Designing a nanobody against an Asp23/Gls24 family protein

The target is an Asp23/Gls24 family envelope stress response protein from Metamycoplasma salivarium, possibly just one domain of it.

Target sequence: MEIEKLNEILISTIKTIAGIVEIRTINDEKLIVEYVKNNKSVVNIKLGIVLLTNAYAKTIVEELHQQISYCLAKLNIKIKVLDVYIKGTR

Starting nanobody: QVQLQESGGGSVQAGGSLRLSCVASGSVSNLYSMDWYRQAPGKQRELVAGIFGGVLAIYGDFVKGRFTISRDNAKNTVYLQMDSLKPEDTAVYYCAADYRAPTNDDPDYWGHGTQVTVSS

The predicted pose of the binder on its target:
């Protein structure tokens, strides 16, 4: 699968999670996802999120992990690394 | 009961690097997560990084990609690699741990802390 398409699928999935207001890429990256070194069955994911005021960050990030893992499993893709930056609350 | 022991703190010039370690001992077989927090004088304690499950890490915004959390499950040890250190990173760094998936963000166990001092 093209990496840009995979990125769109992930962004769409993450947007459905209650408590997440905004999704951002990290640094100057265009995408939140990349294939692991010539392996289209394994990805690294790195993103920033903005949360609702008083949201529990660890709880929301666990839900994020569960939802994207389920989505990727249907594509026979596993997550090697998932890094989430808490960019703020609103 | 779980005991947490931090090490690796110290003094460094801005732009330098430090690697913190935290060893967990006692009833450690079911720890859900291990975290690093920091507290500077006159400031509230804040989450620096947390690692839970095999692959999931969370970072505070101020980290800006400069710090990396990692875990060696065989040694019950969590690490914080701190690069590109700034004077505003000066704080006591605390290791923390939880047995269960959090329903709030209050860790079950705390270490004593290790001082990190970054001079300009």
């Amino acid at each position: 699968m093209e990496i840009e398409k995979l990125n769109e699928i992930l962004i769409s999935t993450i947007k459905t999670i209650a408590g997440i207001v905004e999704i951002r890429t990290i640094n100057d990256e265009k995408l939140i996802v990349e294939y692991v070194k010539n392996n289209k069955s394994v990805v690294n994911i790195k993103l920033g999120i903005v949360l609702l005021t008083n949201a529990y960050a660890k709880t929301i990030v666990e839900e994020l992990h569960q939802q994207i893992s389920y989505c990727l499993a249907k594509l026979n893709i596993k997550i090697k690394v998932l890094d989430v930056y808490i960019k703020g609350t609103r | 009961q779980v005991q947490l022991q931090e090490s690796g703190g110290g003094s460094v010039q801005a732009g330098g690097s430090l690697r913190l370690s935290c060893v967990a001992s006692g009833s450690v077989s079911n720890l859900y997560s291990m975290d690093w927090y920091r507290q500077a004088p006159g400031k509230q304690r804040e989450l620096v990084a947390g690692i839970f499950g095999g692959v999931l890490a969370i970072y505070g915004d101020f980290v800006k990609g400069r710090f990396t959390i990692s875990r060696d499950n065989a040694k019950n040890t969590v690490y914080l690699q701190m690069d590109s250190l700034k004077p505003e990173d000066t704080a006591v760094y605390y290791c923390a741990a939880d047995y269960r998936a959090p329903t709030n963000d209050d860790p079950d166990y705390w270490g004593h802390g290790t001082q990190v001092t970054v001079s300009s």

The target's site spans a helical stretch from Ala57 to His65, a strand from Val81 to Ile86, and neighbouring loop residues including Tyr56, Lys80 and Lys87. Numbering is sequential along each chain, not by an antibody scheme, and all substitutions are in the binder. Every structure and outcome here is a computer prediction, untested by experiment.

1. Q: In CDR2, binder Val55 rests against target His65 and Lys80, and binder Tyr59 against target Asp83 and Tyr85. Would V55T with Y59R be predicted to bind better than the starting design?

A: Probably not; it falls far short. The backbone hydrogen bonds survive and the arginine pairs with target Asp83, but the threonine loses both of valine's side-chain contacts. The new salt bridge apparently cannot offset what the two substitutions cost.

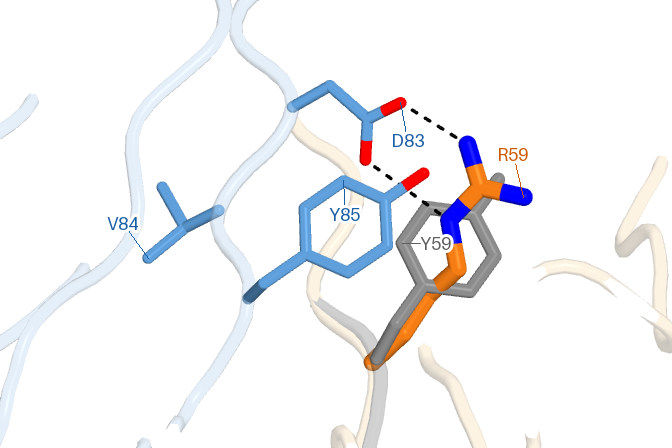
Y59R beside target Asp83, Val84 and Tyr85, with the old side chain gray, the new one orange and the target blue. In every panel, a dashed line is a polar contact in that particular model; a bond that most other predictions lack is treated as absent in the text.

2. Q: Binder Tyr59 also forms backbone hydrogen bonds with target Val84 and Ile86. Does Y59V alone cost any predicted binding?

A: Yes, a great deal. Valine only grazes target Ile86, those bonds vanish, and so does the one from binder Val55 to target Leu82. The tyrosine ring probably helps hold CDR2 against the target strand.

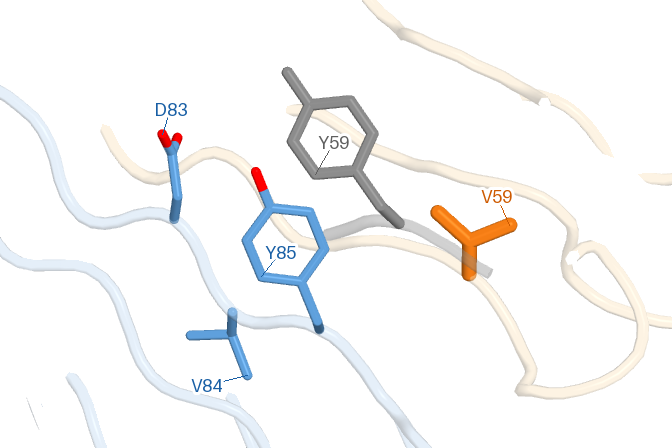
Y59V beside target Asp83, Val84 and Tyr85.

3. Q: Binder Ser33 brushes target Lys58, Ile58 meets target Ala57, Val61 and Ile86, Tyr59 lines the strand, and Pro102 contacts target Lys58 and Thr59. Is predicted binding with S33T, I58F, Y59A and P102E tighter, looser or the same?

A: Much looser, and the variant cannot be placed reliably. Removing the tyrosine ring while enlarging its neighbour could disrupt CDR2, though no single substitution can be blamed.

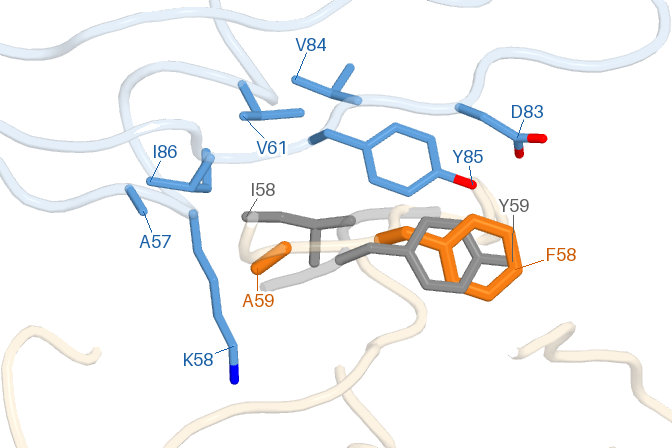
I58F and Y59A, overlaid on the earlier pose, near target Val61, Tyr85 and Ile86.

4. Q: Binder Phe52 touches target Lys58, Leu56 touches target Val61, His65 and Leu82, Asn104 touches target Tyr56, and Ala101 has no steady partner. With F52L, L56T, A101P and N104S, would predicted binding stay the same?

A: No, it would increase, and all four carry forward. Leu52 adds target Val61 and Pro101 reaches target Glu62, while Thr56 keeps only target Leu82 and Ser104 makes glancing contacts. Leucine may fit the helix better and proline may stiffen CDR3, but the gain belongs to the group.

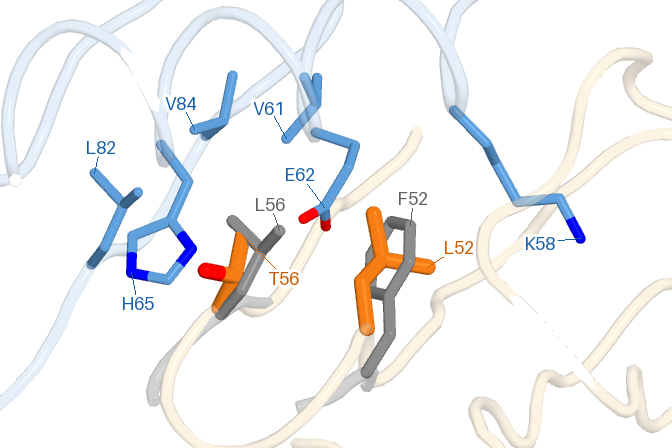
L56T and F52L near target Lys58, Val61, His65 and Leu82.

5. Q: Binder Tyr59 lies on target Tyr85, and binder Asp98 forms a salt bridge with target Lys58. Is Y59W with D98N a predicted upgrade over the best design so far?

A: No, it is a downgrade. Tryptophan preserves the strand contacts, whereas asparagine offers the lysine only a neutral hydrogen bond. The lost charge pair is a plausible cause, although the larger ring may contribute.

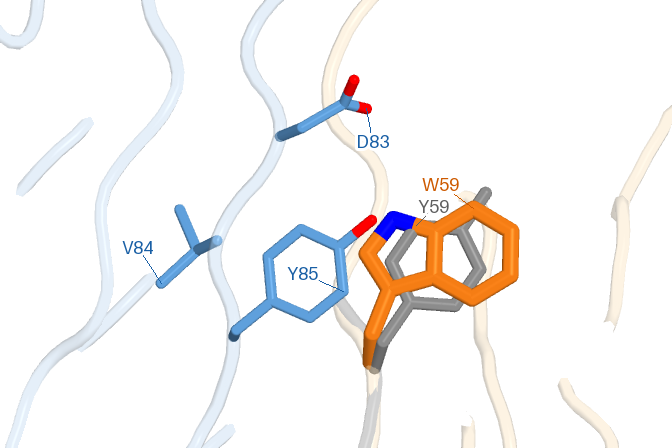
Y59W beside target Asp83, Val84 and Tyr85.

6. Q: Binder Ala57 makes backbone hydrogen bonds with target Leu82 and Val84, and binder Ser104 skims target Tyr56 and Thr59. Would A57W with S104T be expected to beat the best design so far?

A: Probably not; it falls short. Tryptophan reaches target Lys58 and Val61 but gives up the backbone bonds, while threonine stays peripheral. The bulky ring likely pushes CDR2 off the strand.

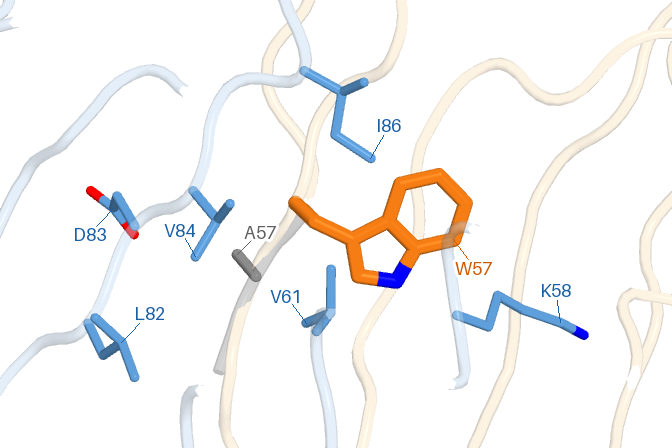
A57W near target Lys58, Val61, Leu82 and Val84.

7. Q: Binder Tyr32 hydrogen-bonds to target Glu62, Ile58 sits between helix and strand, Tyr59 lies on target Tyr85, and Asp105 bonds to the backbone of target Ala57 and Lys58. Do Y32K, I58Y, Y59F and D105L cost any predicted binding?

A: Yes, binding is lost. Lys32 pairs with target Glu62 and Phe59 holds the strand, but Tyr58 retains only target Val61 and Leu105 cannot make aspartate's hydrogen bonds. Those losses probably outweigh the new salt bridge.

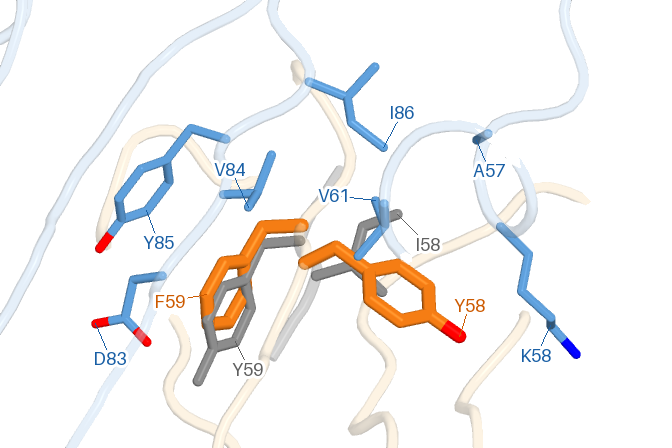
I58Y and Y59F near target Val61, Tyr85 and Ile86.

8. Q: Binder Val55 contacts target His65 and Lys80, Tyr59 follows the strand, Pro102 bonds through its backbone to target Thr59, and Ser104 skims target Tyr56. What is the predicted verdict on V55R, Y59T, P102L and S104T: tighter, looser or the same?

A: Looser. Arg55 loses valine's side-chain contacts and Leu102 loses the hydrogen bond, either of which could matter. The binder's new threonine at 59 keeps the strand bonds, so a ring is not always needed for them.

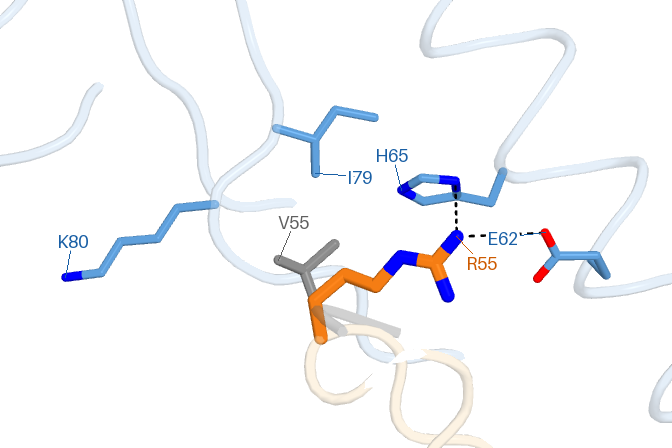
V55R near target Glu62, His65, Ile79 and Lys80.

9. Q: Binder Tyr32 leans on and hydrogen-bonds to target Glu62, while binder Arg100 has no lasting contact. If Y32W and R100Q were the only changes, would predicted binding remain the same?

A: No, it would rise, and both are kept. Tryptophan stays against the glutamate without the hydrogen bond, and glutamine remains unengaged. A broader ring or less positive charge near target Lys58 might help, but the contacts do not settle it.

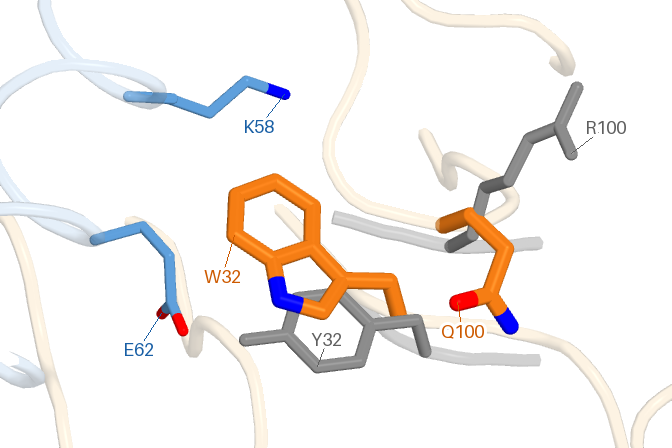
Y32W and R100Q near target Lys58 and Glu62.

10. Q: Binder Trp32 covers target Glu62, Val55 and Ala57 bond to the target strand, and Ile58 fills the space by target Val61 and Ile86. Is the combination of W32R, V55N, A57W and I58Q a predicted upgrade?

A: No, it is a steep downgrade, with no dependable bound arrangement. Making two nonpolar CDR2 residues polar, with a bulky ring between them, plausibly spoils the fit.

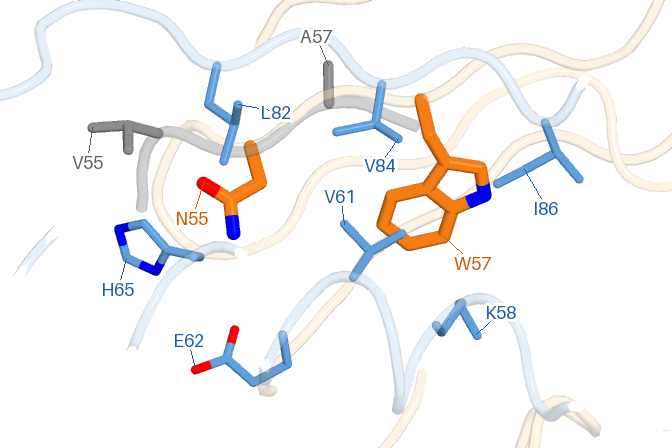
V55N and A57W, overlaid on the earlier pose, near target His65, Leu82 and Val84.

11. Q: Binder Thr103 makes only faint contact with target Tyr56. Would T103R be expected to outdo the best design so far?

A: Probably not; they are about even, so threonine stays. Arginine merely brushes target Tyr56 and Thr59, suggesting that this side chain contributes little.

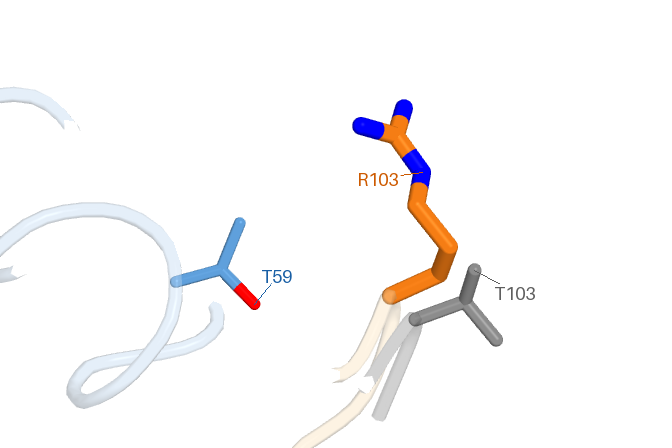
T103R near target Thr59.

12. Q: Binder Ala57 pairs with the target strand, Pro102 bonds to target Thr59, Ser104 grazes target Tyr56, and Asp105 bonds to the helix backbone. Do A57G, P102V, S104T and D105Y cost any predicted binding?

A: Yes, it weakens. Gly57 keeps its bonds and Thr104 meets target Tyr56, but Val102 and Tyr105 lose steady contact, and binder Val55 loses its bond to target Leu82. Both a detached CDR3 and a more flexible CDR2 could be responsible.

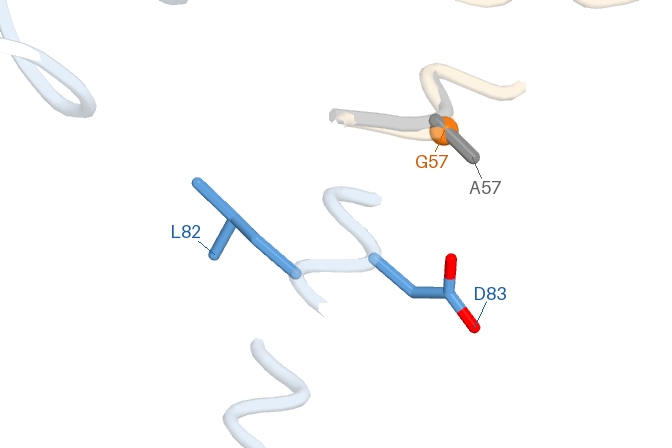
A57G beside target Leu82 and Asp83.

13. Q: Binder Thr103 brushes target Tyr56, and binder Asp105 lies against that ring while bonding to the backbone of target Ala57 and Lys58. Is predicted binding with T103N and D105N tighter, looser or the same?

A: About the same, and neither is adopted. Asn103 stays marginal, while Asn105 keeps the ring contact and the bond to target Ala57. A small hydrogen-bonding group seems to matter more here than a charge.

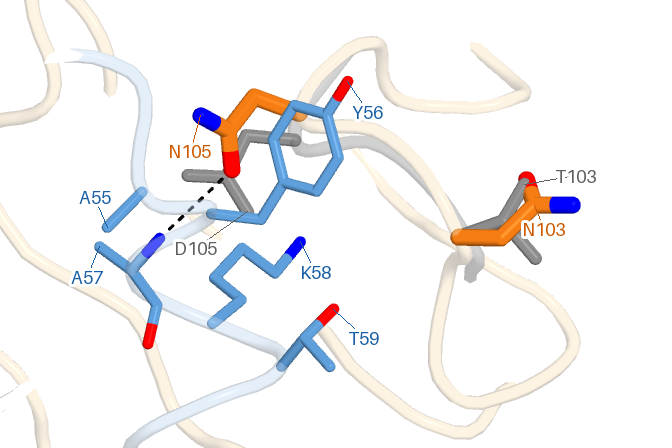
D105N and T103N near target Tyr56, Ala57, Lys58 and Thr59.

14. Q: Binder Thr56 touches target Leu82, and binder Ile58 touches target Ala57, Lys58, Val61 and Ile86. Would T56F with I58P leave predicted binding unchanged?

A: No, it would drop sharply, and no trustworthy complex emerges. Proline lacks a backbone NH and suits strands poorly, so it may distort CDR2; phenylalanine may also crowd the site.

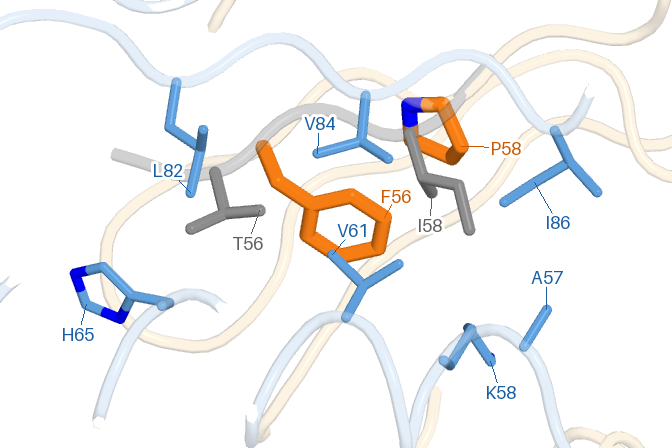
I58P and T56F, overlaid on the earlier pose, near target Val61, His65, Leu82 and Ile86.

15. Q: Binder Gly54, in CDR2, has no persistent target contact. Is G54D a predicted upgrade over the best design so far?

A: Yes, it is an upgrade and carries forward. Aspartate finds no steady partner either, and binder Asp61 loses its salt bridge to target Lys87. The contacts do not explain the gain; an effect on loop shape or overall charge is possible.

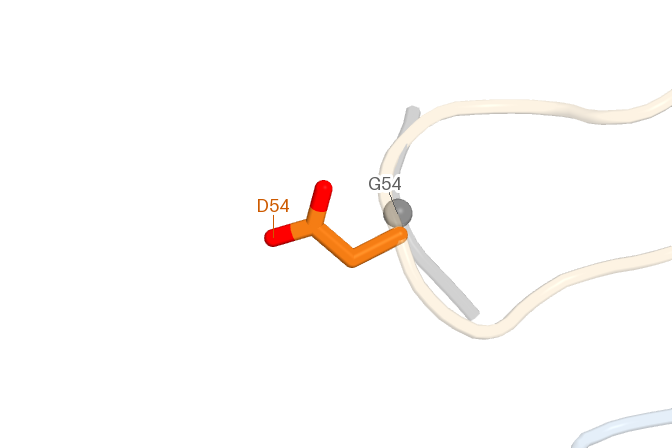
G54D, with no target residue close enough to draw.

16. Q: Binder Thr56 touches target Leu82, Ala57 bonds to the strand, and Thr103 and Ser104 lie by target Tyr56. Would T56V, A57I, T103G and S104D be expected to beat the best design so far?

A: Probably not; they are about even, so none is kept. Val56 adds target His65, Ile57 preserves the backbone bonds, and the CDR3 pair changes little, though binder Ile58 loses target Lys58. These positions appear to tolerate moderate changes.

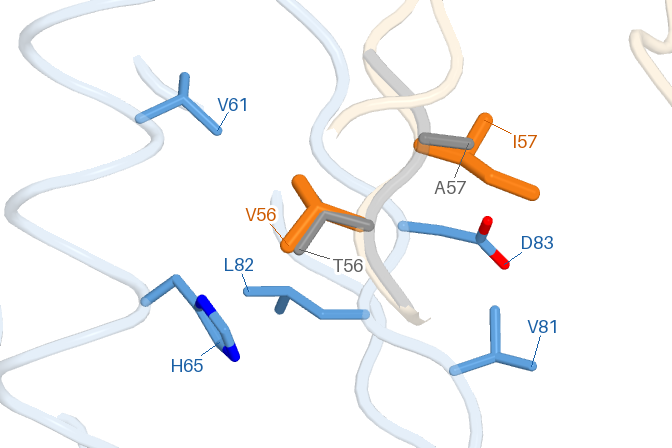
A57I and T56V near target Val61, His65, Leu82 and Asp83.

The best design overall is variant 15, which carries Y32W, F52L, G54D, L56T, R100Q, A101P and N104S. It is predicted to bind far better than the start, with a confidently modelled interface.

Final nanobody: QVQLQESGGGSVQAGGSLRLSCVASGSVSNLWSMDWYRQAPGKQRELVAGILGDVTAIYGDFVKGRFTISRDNAKNTVYLQMDSLKPEDTAVYYCAADYQPPTSDDPDYWGHGTQVTVSS

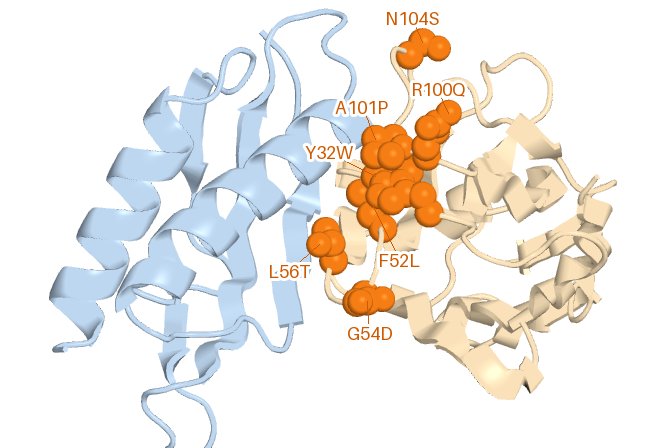
The final complex, with the target pale blue, the binder pale orange and side chains that differ from the start as orange spheres.

The predictions favor a binder whose CDR2 pairs with the target strand, through backbone bonds from binder positions 55, 57, 59 and 61 to target Leu82, Val84 and Ile86. They favor valine at 55, a modest side chain at 56, alanine or perhaps isoleucine at 57, isoleucine at 58 and tyrosine at 59.

Along the helix, they favor binder Asp35 and Asp98 paired with target Lys58, Leu52 against target Val61, and Trp32 and Pro101 beside target Glu62. Binder Pro102 and a small hydrogen-bond acceptor at 105 hold the helix's start, while 103 is permissive and aspartate at 54 helps for unclear reasons.

The predictions argue against valine at binder position 59 and, less certainly because other substitutions accompany them, against polar residues at 55, tryptophan at 57, rings or polar groups at 58, and large hydrophobic side chains at 105.